Editing a minibinder against a Rhodobacterales head decoration protein

The target was a head decoration protein from Rhodobacterales.

Target sequence: MTTLTEGNRAGDFVAWEEDGMYSRGVGTIGAGANYQPGAVLGEITATKKLVYWNPNAADGSETVAAVLRTPAYAAEADVTDAVLMKRHCRLKRHGLVYGPDVTTPAHREAAAQALEALGMLVS

Starting binder sequence: NSEEERERKEVLMQLRQREIRFKEMEKLFEEEGKRGTPENRAIFRKMYEKFLEFVKEYPKFVKDDPRVKRIIEIFKKYNQ

The predicted pose of the binder on its target:
Amino acid sequence: MTTLTEGNRAGDFVAWEEDGMYSRGVGTIGAGANYQPGAVLGEITATKKLVYWNPNAADGSETVAAVLRTPAYAAEADVTDAVLMKRHCRLKRHGLVYGPDVTTPAHREAAAQALEALGMLVS
Amino acid sequence: NSEEERERKEVLMQLRQREIRFKEMEKLFEEEGKRGTPENRAIFRKMYEKFLEFVKEYPKFVKDDPRVKRIIEIFKKYNQ
Repeated sequence: MTTLTEGNRAGDFVAWEEDGMYSRGVGTIGAGANYQPGAVLGEITATKKLVYWNPNAADGSETVAAVLRTPAYAAEADVTDAVLMKRHCRLKRHGLVYGPDVTTPAHREAAAQALEALGMLVS
Repeated sequence: NSEEERERKEVLMQLRQREIRFKEMEKLFEEEGKRGTPENRAIFRKMYEKFLEFVKEYPKFVKDDPRVKRIIEIFKKYNQ
């Protein structure tokens, strides 16, 4: 008998979300990294691509915009049609994933506050 | 020392991300000619200011990295 174990499932970091998929959106993940579900993202103003939230940026990605629901393997190329959590949900704090520019607990607390302002409670 | 090596890897990852964003702005400016809107030009200048701050903060790790020169060249070419 062979048992296959899948990796982390899309949405495992989501504790609750509103019915009818109102909590979700779709977007393009910009090239430069491989992303796990739970990645906290900002949106590049000029291109509308989502990348890791970078509190030290000036291109729009310094503002939290979404959390990635599905994996996106964008190390070398953009990934289109990625599913995002954007509103009306409750997220597990320990399931959130941050990029290399997020280095302190203060950064992570700021992200949680920004997510709550978007209607995504972090607990 | 493993803490310095971890910091170096994180800094070089940030530099790679910065270069990718600058290449995207280069493509934007070349493809549309007039898409150098005042907003996008202002963003481009602020991106460069943040890049210079980044380089000044981590000179040991990035000063000789060829991506630094490439970013400077992109900025000079399109900042008119």

All structures and effects on binding described here were computed rather than measured, so they may be mistaken.

1. The first step combined E10V and Q17R in the binder's first helix. E10 had grazed target P100, while Q17 lay against target G32 and hydrogen-bonded to its backbone. Predicted affinity rose, and this version became the baseline. Both new residues kept essentially the old contacts. Elsewhere, binder Q14 traded packing against target D101 for a hydrogen bond, and binder E24 and L28 settled against target K49 and A46, respectively. Binder M13 left target P100, and binder R16 lost its bond to target G32. Because the edits came together, neither could be credited alone.

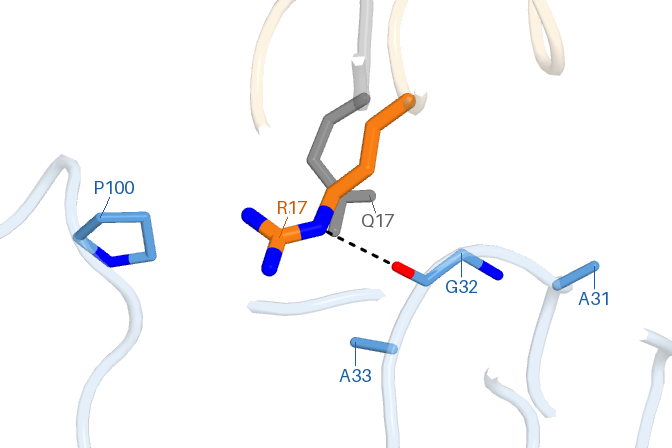
Q17R is shown with the old side chain in gray, the new one in orange, and target A31, G32, A33 and P100 in blue. The close-ups each come from a single predicted structure, whose polar contacts are dashed; the text follows the consensus of the predictions, so the two can differ.

2. L28F put an aromatic ring in place of a first-helix leucine that rested on target A46. It was predicted to weaken binding greatly and was dropped. F28 still met A46, but packing was lost between binder I20 and target A31 and between binder E24 and target K49, as was binder K50's hydrogen bond to target N56. The larger ring may have nudged the binder out of position.

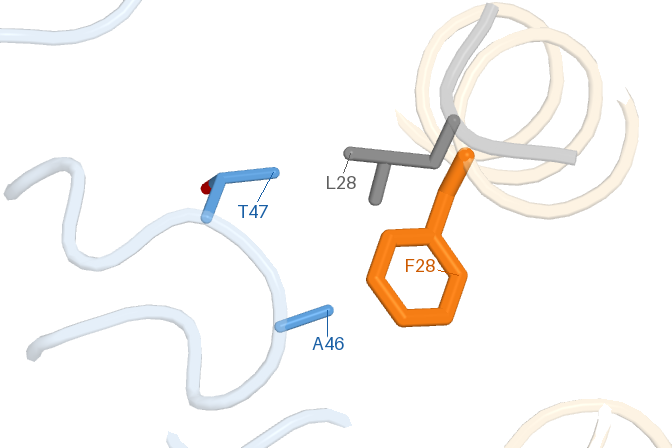
L28F is shown beside target A46 and T47.

3. I20V shortened a first-helix side chain that sat against target A31. Predicted affinity fell, so I20 stayed. Valine only skimmed A31, and binder R16 lost its links to target A75 and E76, although binder V10, M13 and Q14 gained contacts with target P100. Isoleucine's extra carbon probably helped it reach the small alanine.

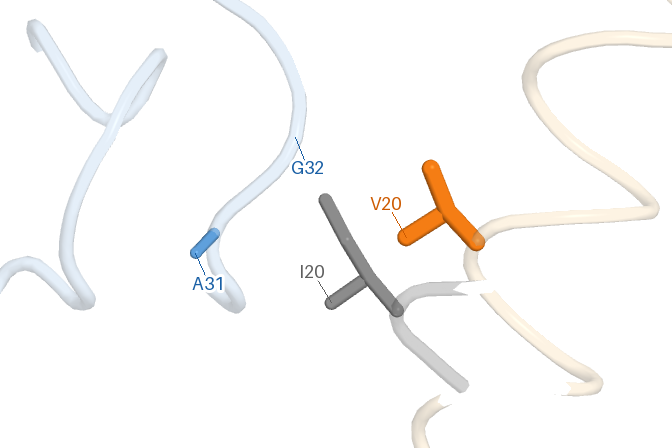
I20V appears with target A31 and G32.

4. In the second helix, I43L changed the branching of a residue nestled against target T45 and D59. The edit was predicted to be highly damaging and was not kept. L43 retained D59 but touched target A46 instead of T45. Binder K50 lost its bond to the target N56 backbone, while binder R16 regained one to target G32. Since these side chains match in size and are similarly hydrophobic, shape was the likely issue.

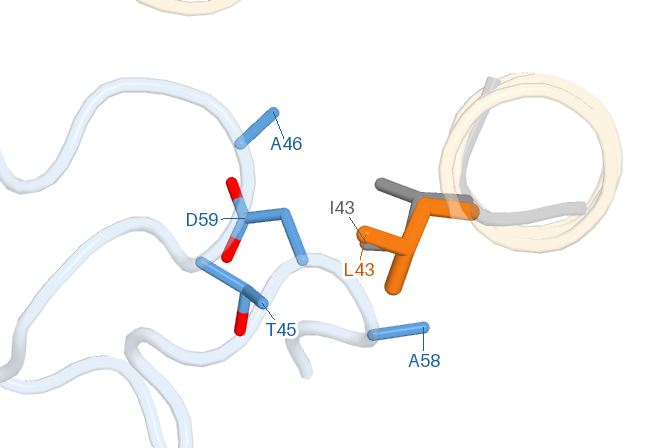
I43L is drawn among target T45, A46, A58 and D59.

5. R16E reversed the charge of a first-helix arginine that formed a salt bridge with target E76 and a hydrogen bond to the target A75 backbone. This was predicted to diminish binding, leaving the baseline unchanged. E16 found no stable partner, and binder R17 lost its hold on target G32, while contacts with target P100 increased. Glutamate could not donate arginine's hydrogen bond and may also have been repelled by E76.

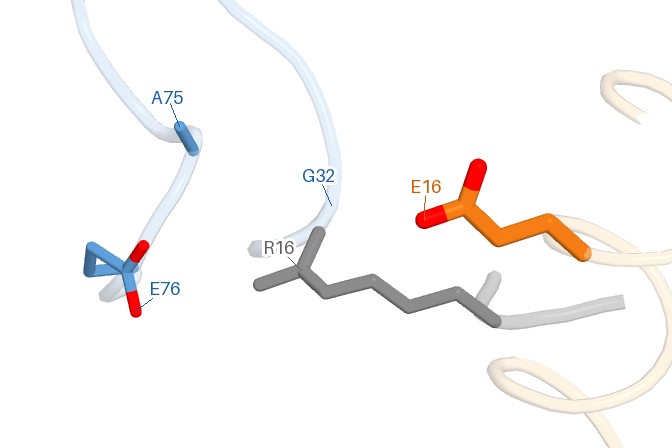
R16E is shown near target G32, A75 and E76.

6. This step paired Q14L with R21A in the first helix. Q14 had touched target P100 and hydrogen-bonded to D101, and R21 had bonded to the target A31 backbone while leaning on I44. Predicted affinity fell sharply, and both edits were discarded. The variant could not be placed reliably on the target, so its contacts were unknown. Removing hydrogen-bonding groups was a plausible cause, though the cost could not be divided between the edits.

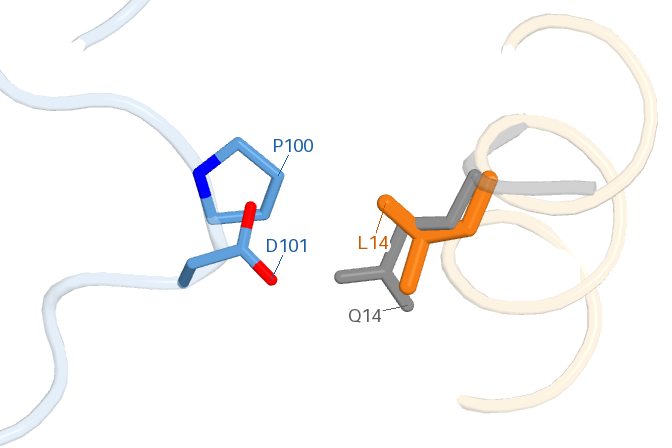
Q14L, with the variant overlaid on the baseline's pose, is shown beside target P100 and D101.

7. E39G and I43Q were made together in the second helix, where E39 had brushed target T45 and I43 had rested against T45 and D59. The pair was predicted to weaken binding and was set aside. G39 made no lasting contact, and Q43 kept only D59. The lost T45 packing could have been responsible, as could glycine's tendency to loosen a helix.

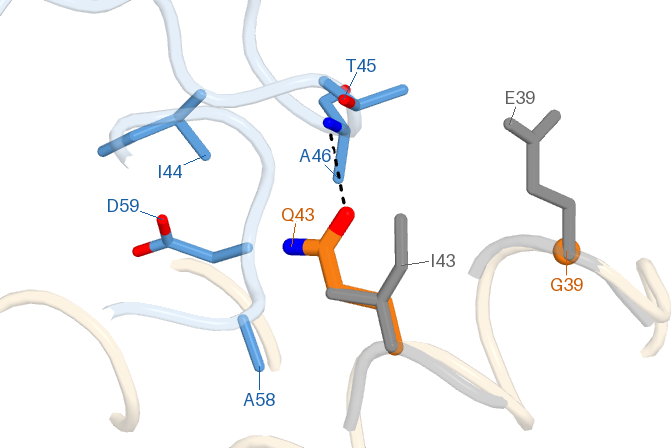
I43Q and E39G appear with target I44, T45, A46, A58 and D59.

8. I20V and R21A trimmed neighboring first-helix residues. I20 had lain against target A31, and R21 had bonded to that residue's backbone and touched target I44. A large fall in predicted affinity followed, and the baseline stood. No dependable bound arrangement emerged. Since I20V alone had cost less in step 3, removing R21 probably added to the damage, consistent with the arginine helping to anchor the helix.

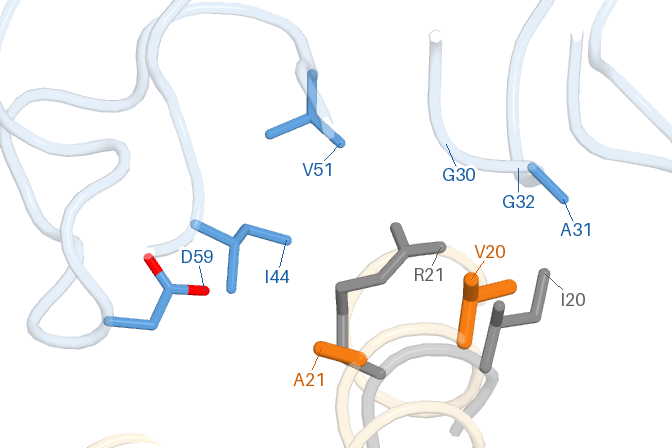
R21A and I20V are drawn with target G30, A31, G32, I44, V51 and D59.

9. K50G removed a second-helix side chain that hydrogen-bonded to the target N56 backbone and lay along A58. It was predicted to diminish binding severely, so K50 was retained. The binder's position on the target became uncertain. Glycine offered neither lysine's reach nor its amino group, and it may also have made the helix less stable.

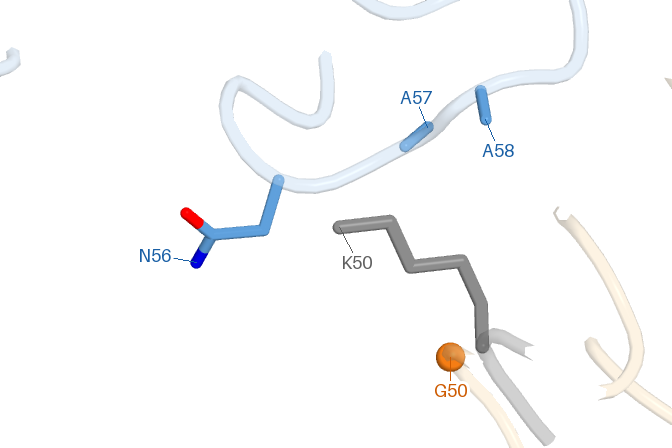
K50G is shown next to target N56, A57 and A58.

10. M13E introduced a negative charge at a first-helix position that had no persistent target contact in the baseline. The edit was predicted to boost binding and was carried forward. E13 packed against target P100, as did binder V10. Binder Q14 moved its hydrogen bond from target D101 to the P100 backbone and lay against D101, while binder R16 let go of target A75 and E76. A closer fit around the P100 loop may have helped, but similar shifts had accompanied the losses in steps 3 and 5, so the contacts did not fully explain the gain.

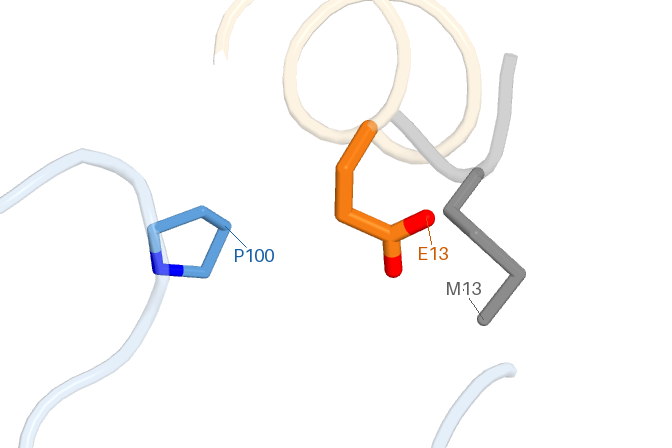
M13E appears alongside target P100.

11. R17Q restored the starting glutamine in the first helix, where the arginine had by then come to rest on target Y52 and P100. Predicted affinity rose, making this the new baseline. Q17 hydrogen-bonded to the target G32 backbone, although binder R21 lost its packing with target I44. With E13 present, the shorter, neutral side chain seemed better placed to reach G32. This also suggested that the gain in step 1 might have come from E10V, though that edit was never tested alone.

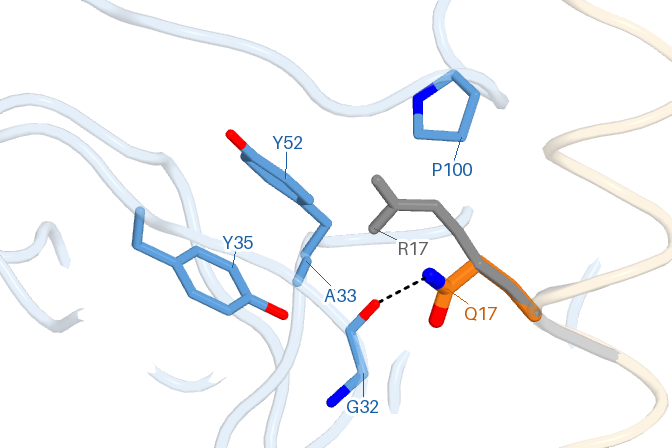
R17Q is drawn with target G32, A33, Y35, Y52 and P100.

12. M25W enlarged a first-helix residue that had made only glancing contact with target A46. It was predicted to be damaging, and methionine stayed. W25 did settle onto A46, and binder M47 gained packing against target A58, so the contacts offered no explanation for the loss. The bulky ring may have carried a cost in fit that outweighed the added packing.

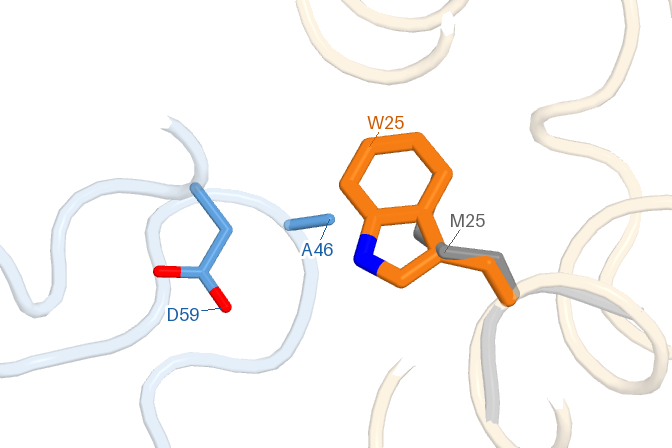
M25W is shown with target A46 and D59.

13. K50Y replaced the second-helix lysine, which in this baseline only lightly touched target N56, A57 and A58. Predicted affinity fell steeply, and the edit was rejected. The modelled complex was too uncertain for new contacts to be read. Together with K50G, this suggested that a long, flexible, positive side chain suited the position, perhaps because target D59 lay in the same loop.

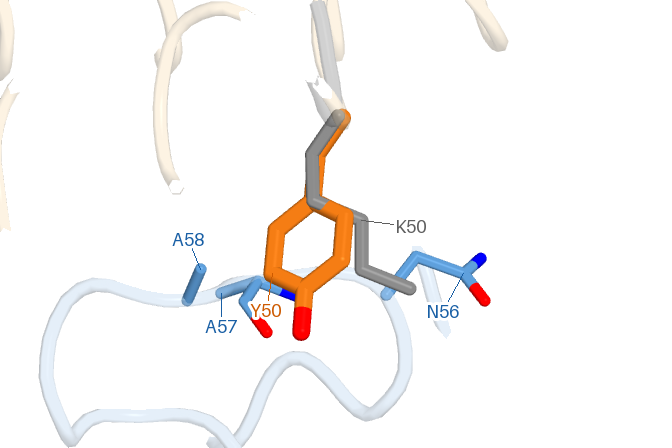
K50Y is superimposed on the baseline's pose near target N56, A57 and A58.

14. I43F placed a ring where the second-helix isoleucine met target T45 and D59. The change was predicted to weaken binding substantially, so the baseline kept I43. No trustworthy placement of the variant was found. Like leucine, phenylalanine preserved the hydrophobic character, which again pointed to isoleucine's particular shape as the likely requirement.

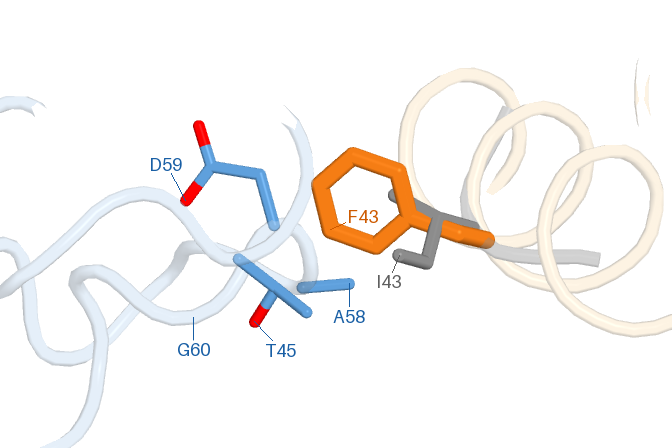
I43F is laid onto the baseline's pose beside target T45, A58, D59 and G60.

15. Q14A in the first helix was combined with K46L in the second. Q14 had bonded to the target P100 backbone and lain against P100 and D101, whereas K46 had just grazed target A58. Together they were predicted to be very damaging, and neither was adopted. How this variant would sit on the target remained unresolved. Q14's closer involvement made its loss the likelier cause, but it had not been edited alone here or in step 6.

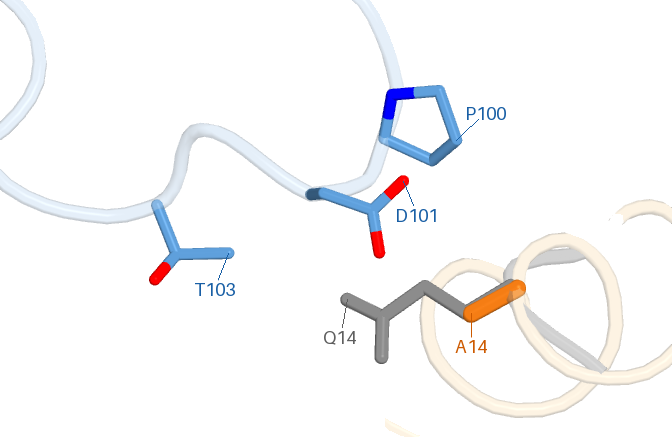
Q14A, with the variant placed in the baseline's pose, appears with target P100, D101 and T103.

16. E24K reversed the charge of the first-helix glutamate that formed a salt bridge with target K49. Predicted affinity fell by a wide margin, and E24 was kept. K24 hydrogen-bonded to the target A31 backbone instead, while binder R21 lost its own bond there and binder V10 came off target P100. The new lysine was probably repelled by K49 and may have displaced R21 as it turned away.

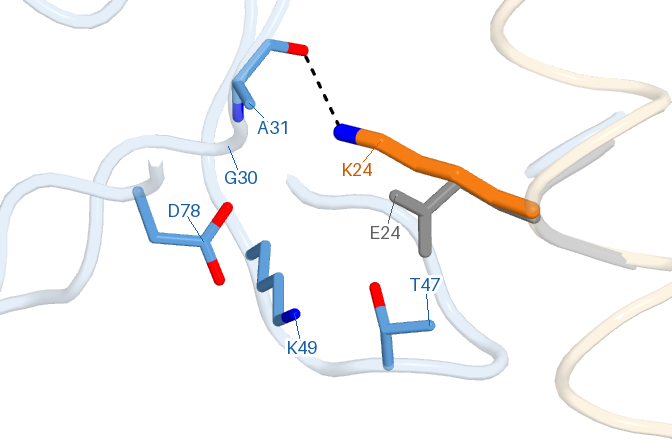
E24K is shown among target G30, A31, T47, K49 and D78.

The best design overall was the baseline from step 11, which differed from the start only by E10V and M13E. Its predicted affinity was far higher than the starting design's, and its interface was modelled with confidence.

Final binder sequence: NSEEERERKVVLEQLRQREIRFKEMEKLFEEEGKRGTPENRAIFRKMYEKFLEFVKEYPKFVKDDPRVKRIIEIFKKYNQ

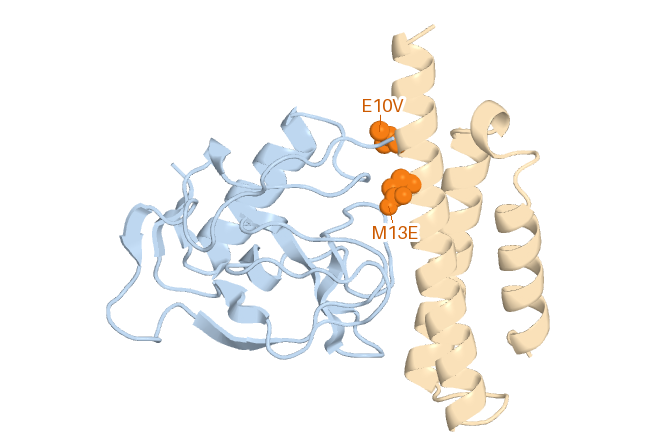
The whole final complex is shown with the target in pale blue, the binder in pale orange, and the side chains that differ from the start as orange spheres.

The predictions favored a first helix whose polar side chains donated hydrogen bonds to the backbone of the target's loops: binder Q14 to target P100, R16 and Q17 to target G32, R18 (never edited) to target N56, and R21 to target A31. They also favored binder V10 and E13 against target P100, isoleucine over valine at binder position 20, and a negative charge at position 24 to pair with target K49. On the second helix, the preferred arrangement had isoleucine at 43 against target T45 and D59, the unedited M47 against D59, and lysine at 50 near the target's N56 to A58 loop.

The predictions argued against reversing the charge at binder positions 16 or 24, adding aromatic bulk at 25, 28, 43 or 50, and stripping the side chain from 21 or 50. Replacing Q14 also looked risky, on the evidence of paired edits. Even the conservative I20V and I43L were predicted to weaken binding, so this target appeared to reward exact side-chain reach and shape more than extra hydrophobic surface.